The target is PatD, a heterocyst frequency control protein from Planktothricoides.

Target sequence: MSEIHYPQYLSFQQSLEEIHNTIAQFNSQSELNQTALLAALSQVQELFKQEILTINLDELPKERISLVQSYRTEMHKHLSLLTTDVMFFQTARQPTTKQQRLAQISDRLGILIRYCDVLLE

Starting antibody Fv, with heavy (H:) and light (L:) chains each numbered sequentially: VH: QVQLVESGGGSVQPGRSLRLSCEASGFTISNDDMHWVRQPPGKGLEWVSSINRYSDYTAYADSVKGRFTISRDNARNSLYLQMNSLRLEDTAFYYCAKRTYDYSTKRRYLQYWGQGTLVTVSS VL: QSVLTQPPSASGTPGQRVTISCSGSSSNVGFMNRYWYQQLPGTAPKLLIYRNNERLSGVPDRFSGSRSGTSASLAISGLRSEDEADYYCAAADPGIELAKVFGTGTKVTVL

All structures and binding effects here come from computation, not measurement.

## Step 1: L:E97I

Bearing L:E97I, the binder is predicted to bind more strongly. The glutamate in CDR-L3 lies against target R114 and Y115. Isoleucine keeps both neighbours and adds target V118, while H:D56 gains a salt bridge to R114. A branched hydrocarbon probably suits this partly nonpolar patch better than a carboxylate does. The edit is kept.

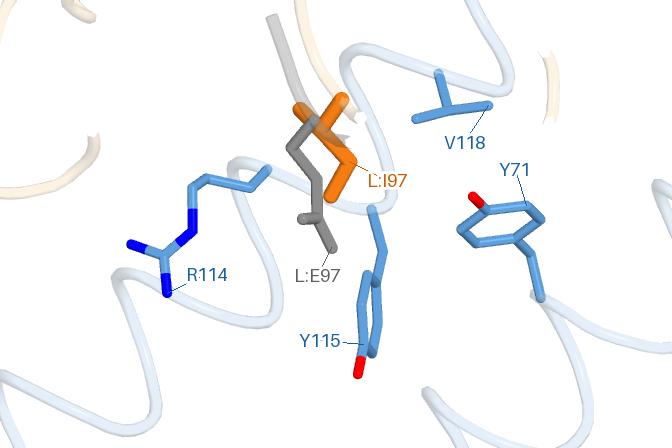
L:E97I beside target Y71, R114, Y115 and V118, with the old side chain gray, the new one orange and target residues blue. Here and below, any dashes link polar atoms that lie close in one sampled model; only those that persist from model to model count as bonds in the text.

## Step 2: L:E54L

Versus the best design so far, the L:E54L variant is predicted to be about as good a binder. Glutamate and leucine alike only graze target E3 from CDR-L2, so this change of chemistry has little to act on. The glutamate stays.

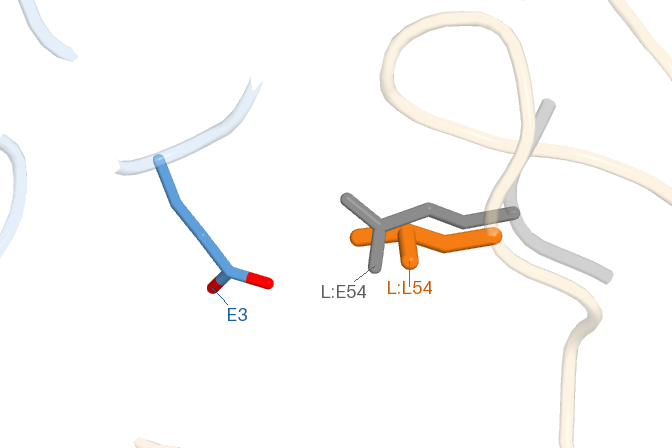
L:E54L near target E3.

## Step 3: H:Y54A

Predicted binding after H:Y54A is far worse than that of the best design so far. This CDR-H2 tyrosine hydrogen-bonds to target E17 and rests against H20 and I113. The variant cannot be placed reliably on the target, but alanine lacks both hydroxyl and ring, which likely explains the loss. The tyrosine stays.

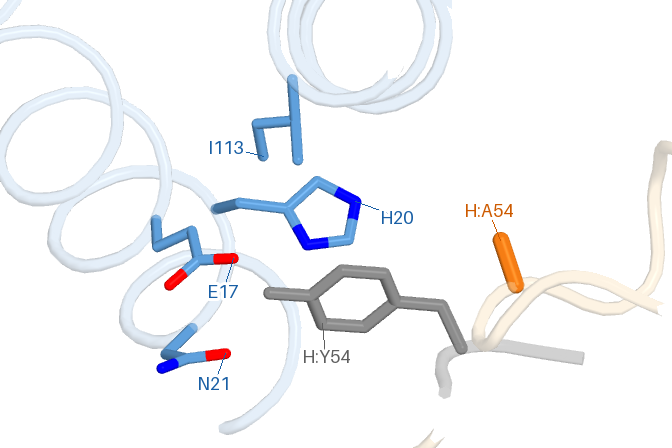
H:Y54A with target E17, H20, N21 and I113.

## Step 4: L:P94F

The L:P94F variant is predicted to bind much like the best design so far. Phenylalanine preserves this CDR-L3 position's backbone hydrogen bond to target Y71 and adds contact with R64, L67, V68, Y71, V118 and L119. L:F31 trades target L67 for P61, and L:M32 meets target E121. The added contact brings no clear benefit, perhaps because losing proline's rigidity offsets it. Proline is retained.

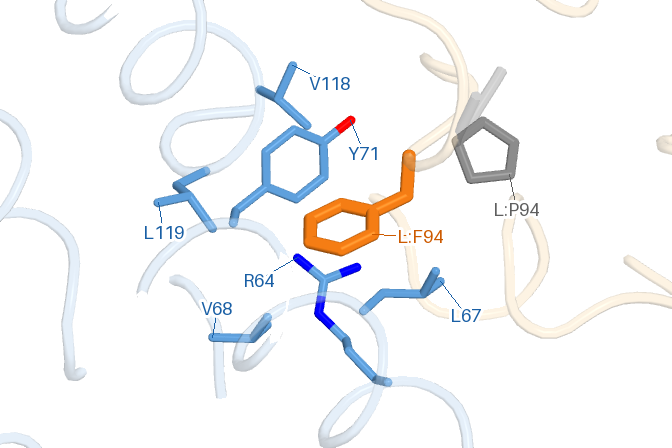
L:P94F among target R64, L67, V68, Y71, V118 and L119.

## Step 5: L:A92T

Built from the best design so far, the L:A92T variant is predicted to be the weaker binder. Alanine in CDR-L3 sits against target E121, and threonine keeps that contact while adding a hydrogen bond. The contacts alone do not explain the decline, though a branched side chain may crowd the site. Alanine stays.

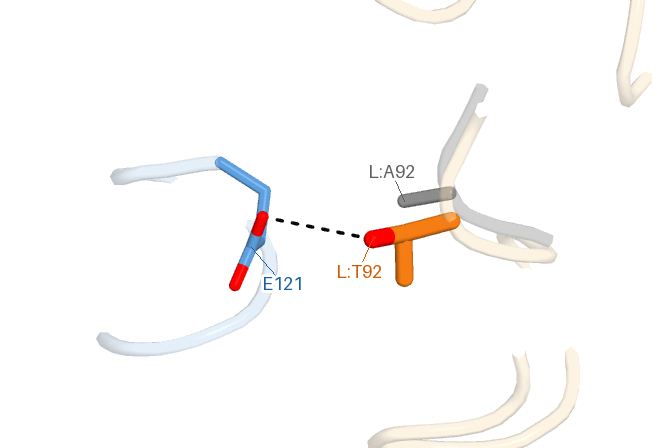
L:A92T next to target E121.

## Step 6: H:R107Y

Carrying H:R107Y, the binder is expected to attach much more firmly. Both side chains at this CDR-H3 position lean on target Y6. Elsewhere, L:Y35 gains a hydrogen bond to target E121, and L:R51 loses contact with Y6. A stiff aromatic ring plausibly partners Y6 better than flexible, charged arginine. The edit joins L:E97I in the best design so far.

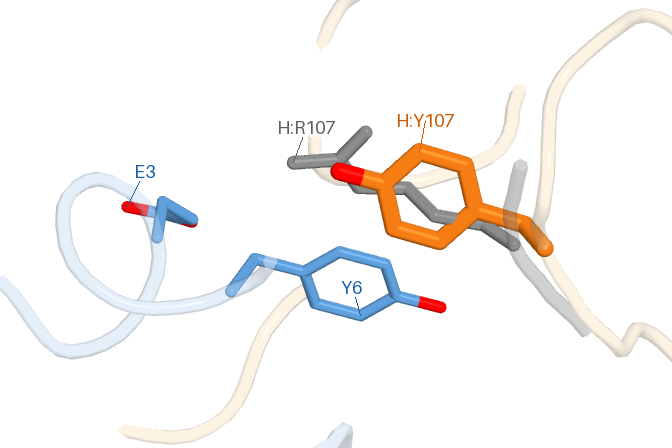
H:R107Y with target E3 and Y6.

## Step 7: H:R99Y

With H:R99Y, the binder is predicted to bind much less strongly. The CDR-H3 arginine forms a salt bridge with target E121, which neutral tyrosine cannot reproduce. The variant has no trustworthy modelled position on the target, so the lost charge is only a likely cause. Arginine stays.

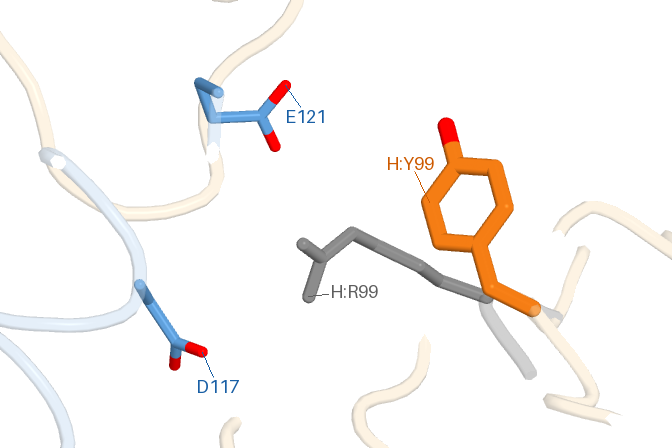
H:R99Y laid onto the earlier design's pose, with target D117 and E121.

## Step 8: L:R51Y

Against the best design so far, the L:R51Y variant is predicted to be a far weaker binder. Arginine in CDR-L2 touches target E3, whereas tyrosine hydrogen-bonds to the backbone of target L120.

CDR-H3 shifts its contacts too. H:K106 loses its backbone hydrogen bond to target Y6, and H:Y107 moves from Y6 to the target's histidine H5. H:R99 gains a salt bridge to target D117, and H:R108 a hydrogen bond to Q13. These gains seem not to repay the lost hold on Y6 and the lost positive charge near E3. The edit is dropped.

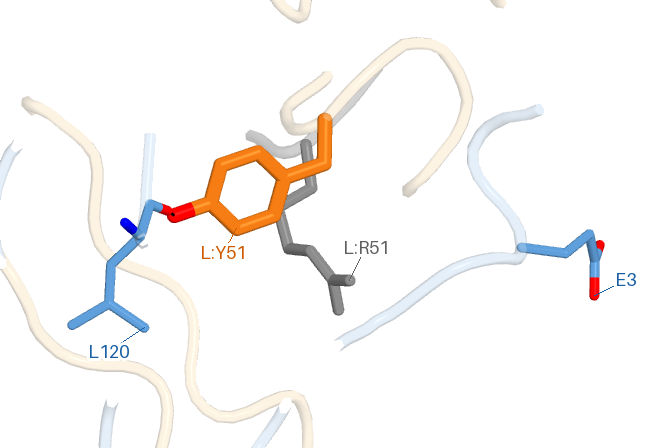
L:R51Y with target E3 and L120.

## Step 9: H:R99D

Computed binding after H:R99D is far worse than that of the best design so far, and no dependable bound arrangement emerges. Like tyrosine, aspartate cannot form the salt bridge to target E121, and it may also repel this acidic patch. Arginine again stays.

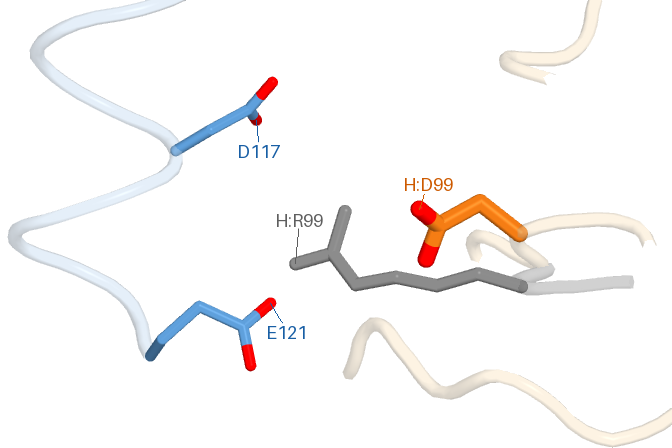
H:R99D near target D117 and E121.

## Step 10: H:Y107L

The H:Y107L variant is predicted to be a much weaker binder than the best design so far. Leucine touches target L10 and L120 as well as Y6. L:N33 and L:R51 also reach Y6, and H:R99 pairs with target D117, but H:K106 loses its backbone hydrogen bond to Y6. Since both arginine and leucine fare worse than tyrosine, the ring probably matters more than hydrophobicity alone. Tyrosine is retained.

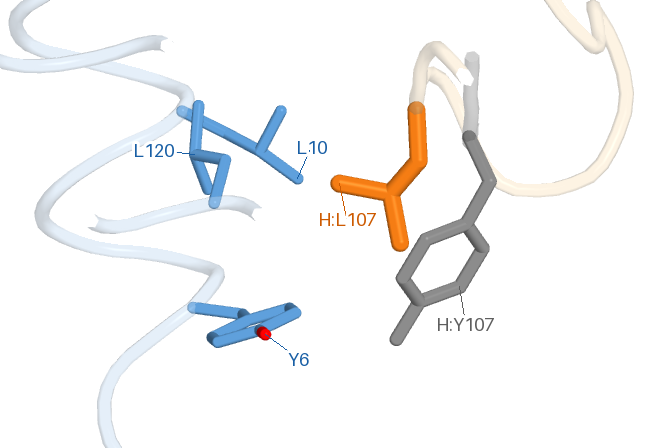
H:Y107L with target Y6, L10 and L120.

## Step 11: L:E54L

Made on the best design so far, which now includes H:R107Y, the L:E54L variant is predicted to be the stronger binder. Neither side chain keeps steady contact with the target. H:R108 gains a hydrogen bond to target Q13 and a salt bridge to D117, and L:R51 regains Y6, while H:R99 and L:Y35 lose their bonds to target E121.

The same edit made little difference in step 2, so any benefit appears indirect and dependent on context. The contacts do not settle its cause. The edit is kept.

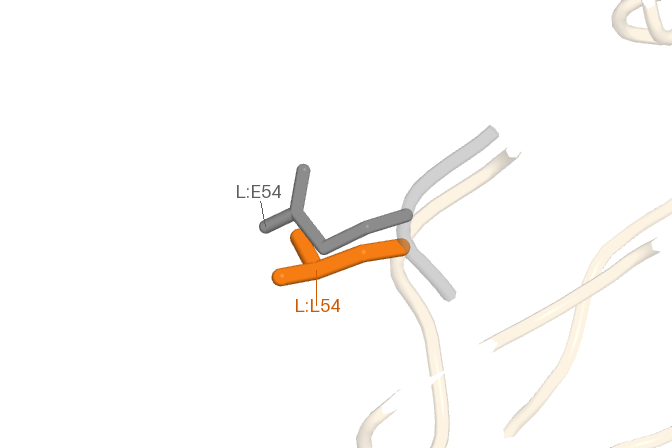
L:E54L, with no target residue close enough to be drawn.

## Step 12: H:R99N

Carrying H:R99N, the binder is expected to attach less firmly. Arginine now only brushes target D117. Asparagine makes no lasting contact, and H:R108 loses its salt bridge to D117. All three replacements at H:99 remove a positive charge and lower predicted binding, suggesting that the charge helps even without a direct salt bridge. Arginine stays.

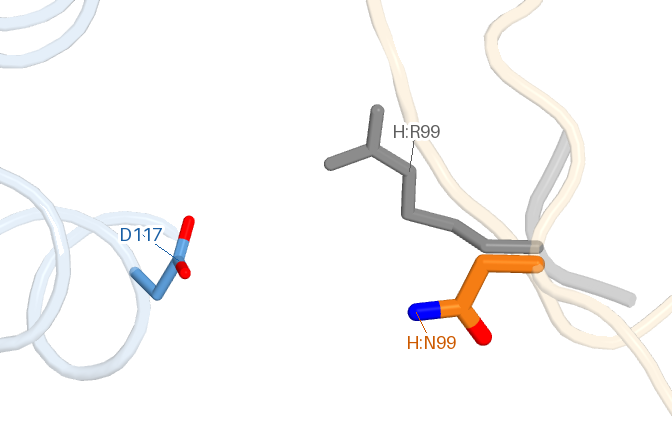
H:R99N near target D117.

## Step 13: L:L98P

Bearing L:L98P, the binder is predicted to bind far less strongly. The CDR-L3 leucine only skims target D117, and proline has no steady contact. However, H:Y54 loses target I113 and H:D56 loses its salt bridge to R114. Proline may distort the loop and thereby unsettle CDR-H2. Leucine stays.

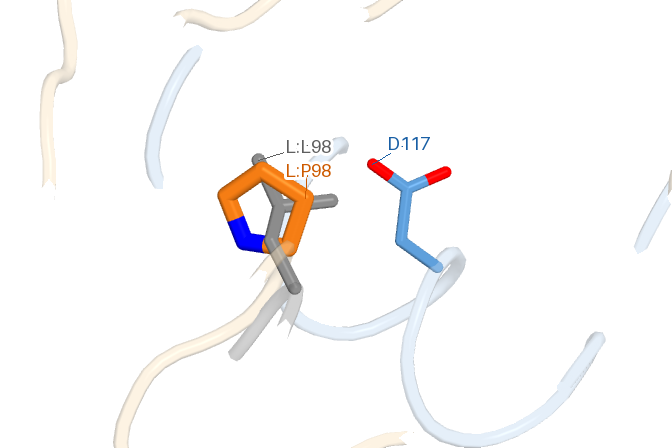
L:L98P near target D117.

## Step 14: H:Y101L

Versus the best design so far, the H:Y101L variant is predicted to be much the weaker binder. The CDR-H3 tyrosine lightly touches target L10 and Q14. Leucine holds neither, although H:R99 gains salt bridges to target D117 and E121. These contacts do not explain so large a drop; the ring may support the loop's shape. The edit is dropped.

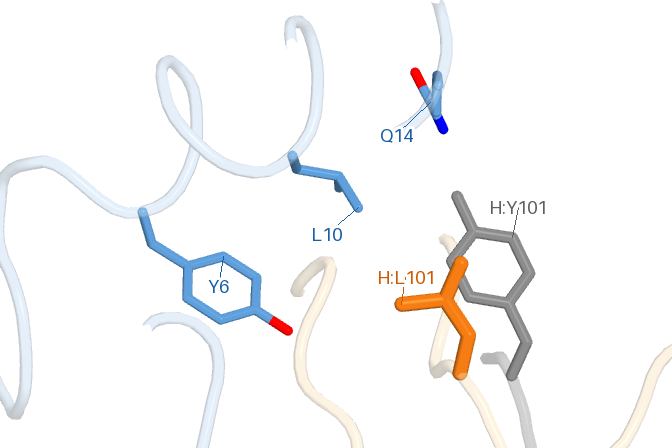
H:Y101L with target Y6, L10 and Q14.

## Step 15: H:R53E

Predicted binding after H:R53E is far worse than that of the best design so far. This CDR-H2 arginine forms salt bridges to target E17 and D117, whereas glutamate puts a like charge beside E17. H:Y54 loses target E17 and I113, and H:D56 comes close to another acid, target D107. New salt bridges from H:R99 to D117 and H:R108 to E17 apparently cannot make up for the reversal. Arginine stays.

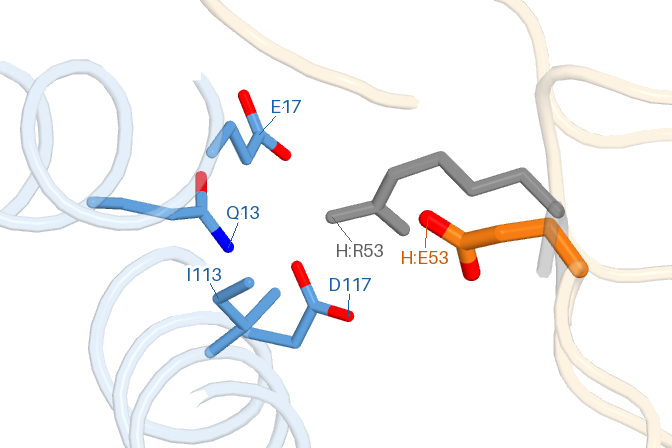
H:R53E with target Q13, E17, I113 and D117.

## What PatD wants from a binder

The best design overall carries L:E97I, H:R107Y and L:E54L. It is predicted to bind far better than the starting antibody, and its interface is modelled with confidence.

Final sequence: VH: QVQLVESGGGSVQPGRSLRLSCEASGFTISNDDMHWVRQPPGKGLEWVSSINRYSDYTAYADSVKGRFTISRDNARNSLYLQMNSLRLEDTAFYYCAKRTYDYSTKYRYLQYWGQGTLVTVSS VL: QSVLTQPPSASGTPGQRVTISCSGSSSNVGFMNRYWYQQLPGTAPKLLIYRNNLRLSGVPDRFSGSRSGTSASLAISGLRSEDEADYYCAAADPGIILAKVFGTGTKVTVL

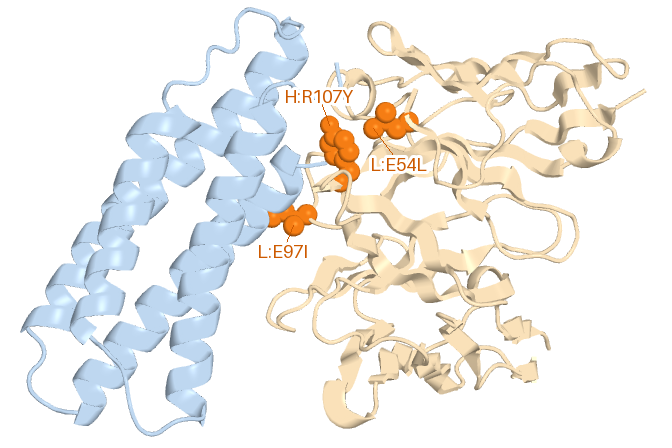
The final complex, with the target pale blue, the binder pale orange and side chains that differ from the start as orange spheres.

The predictions favor positive charge facing the target's acids: H:R53 at E17 and D117, H:R99 near D117 and E121, and L:R51 at E3. H:R108 and L:K100 also form modelled salt bridges, to D117 and E121 respectively, though neither is tested by an edit.

They favor tyrosine at H:54, against target E17, H20 and I113, and at H:107, against target Y6. Isoleucine at L:97 suits the patch formed by target R114, Y115 and V118, and small alanine is preferred to threonine at L:92. Leucine at L:54 helps only in the later background.

The changes to avoid, on these predictions, are removing or reversing the tested positive charges, trading those rings for aliphatic side chains, and assuming that lightly touching residues such as H:Y101 and L:L98 are free to change. Extra contacts alone, as at L:92, L:94 and H:107, do not ensure stronger predicted binding.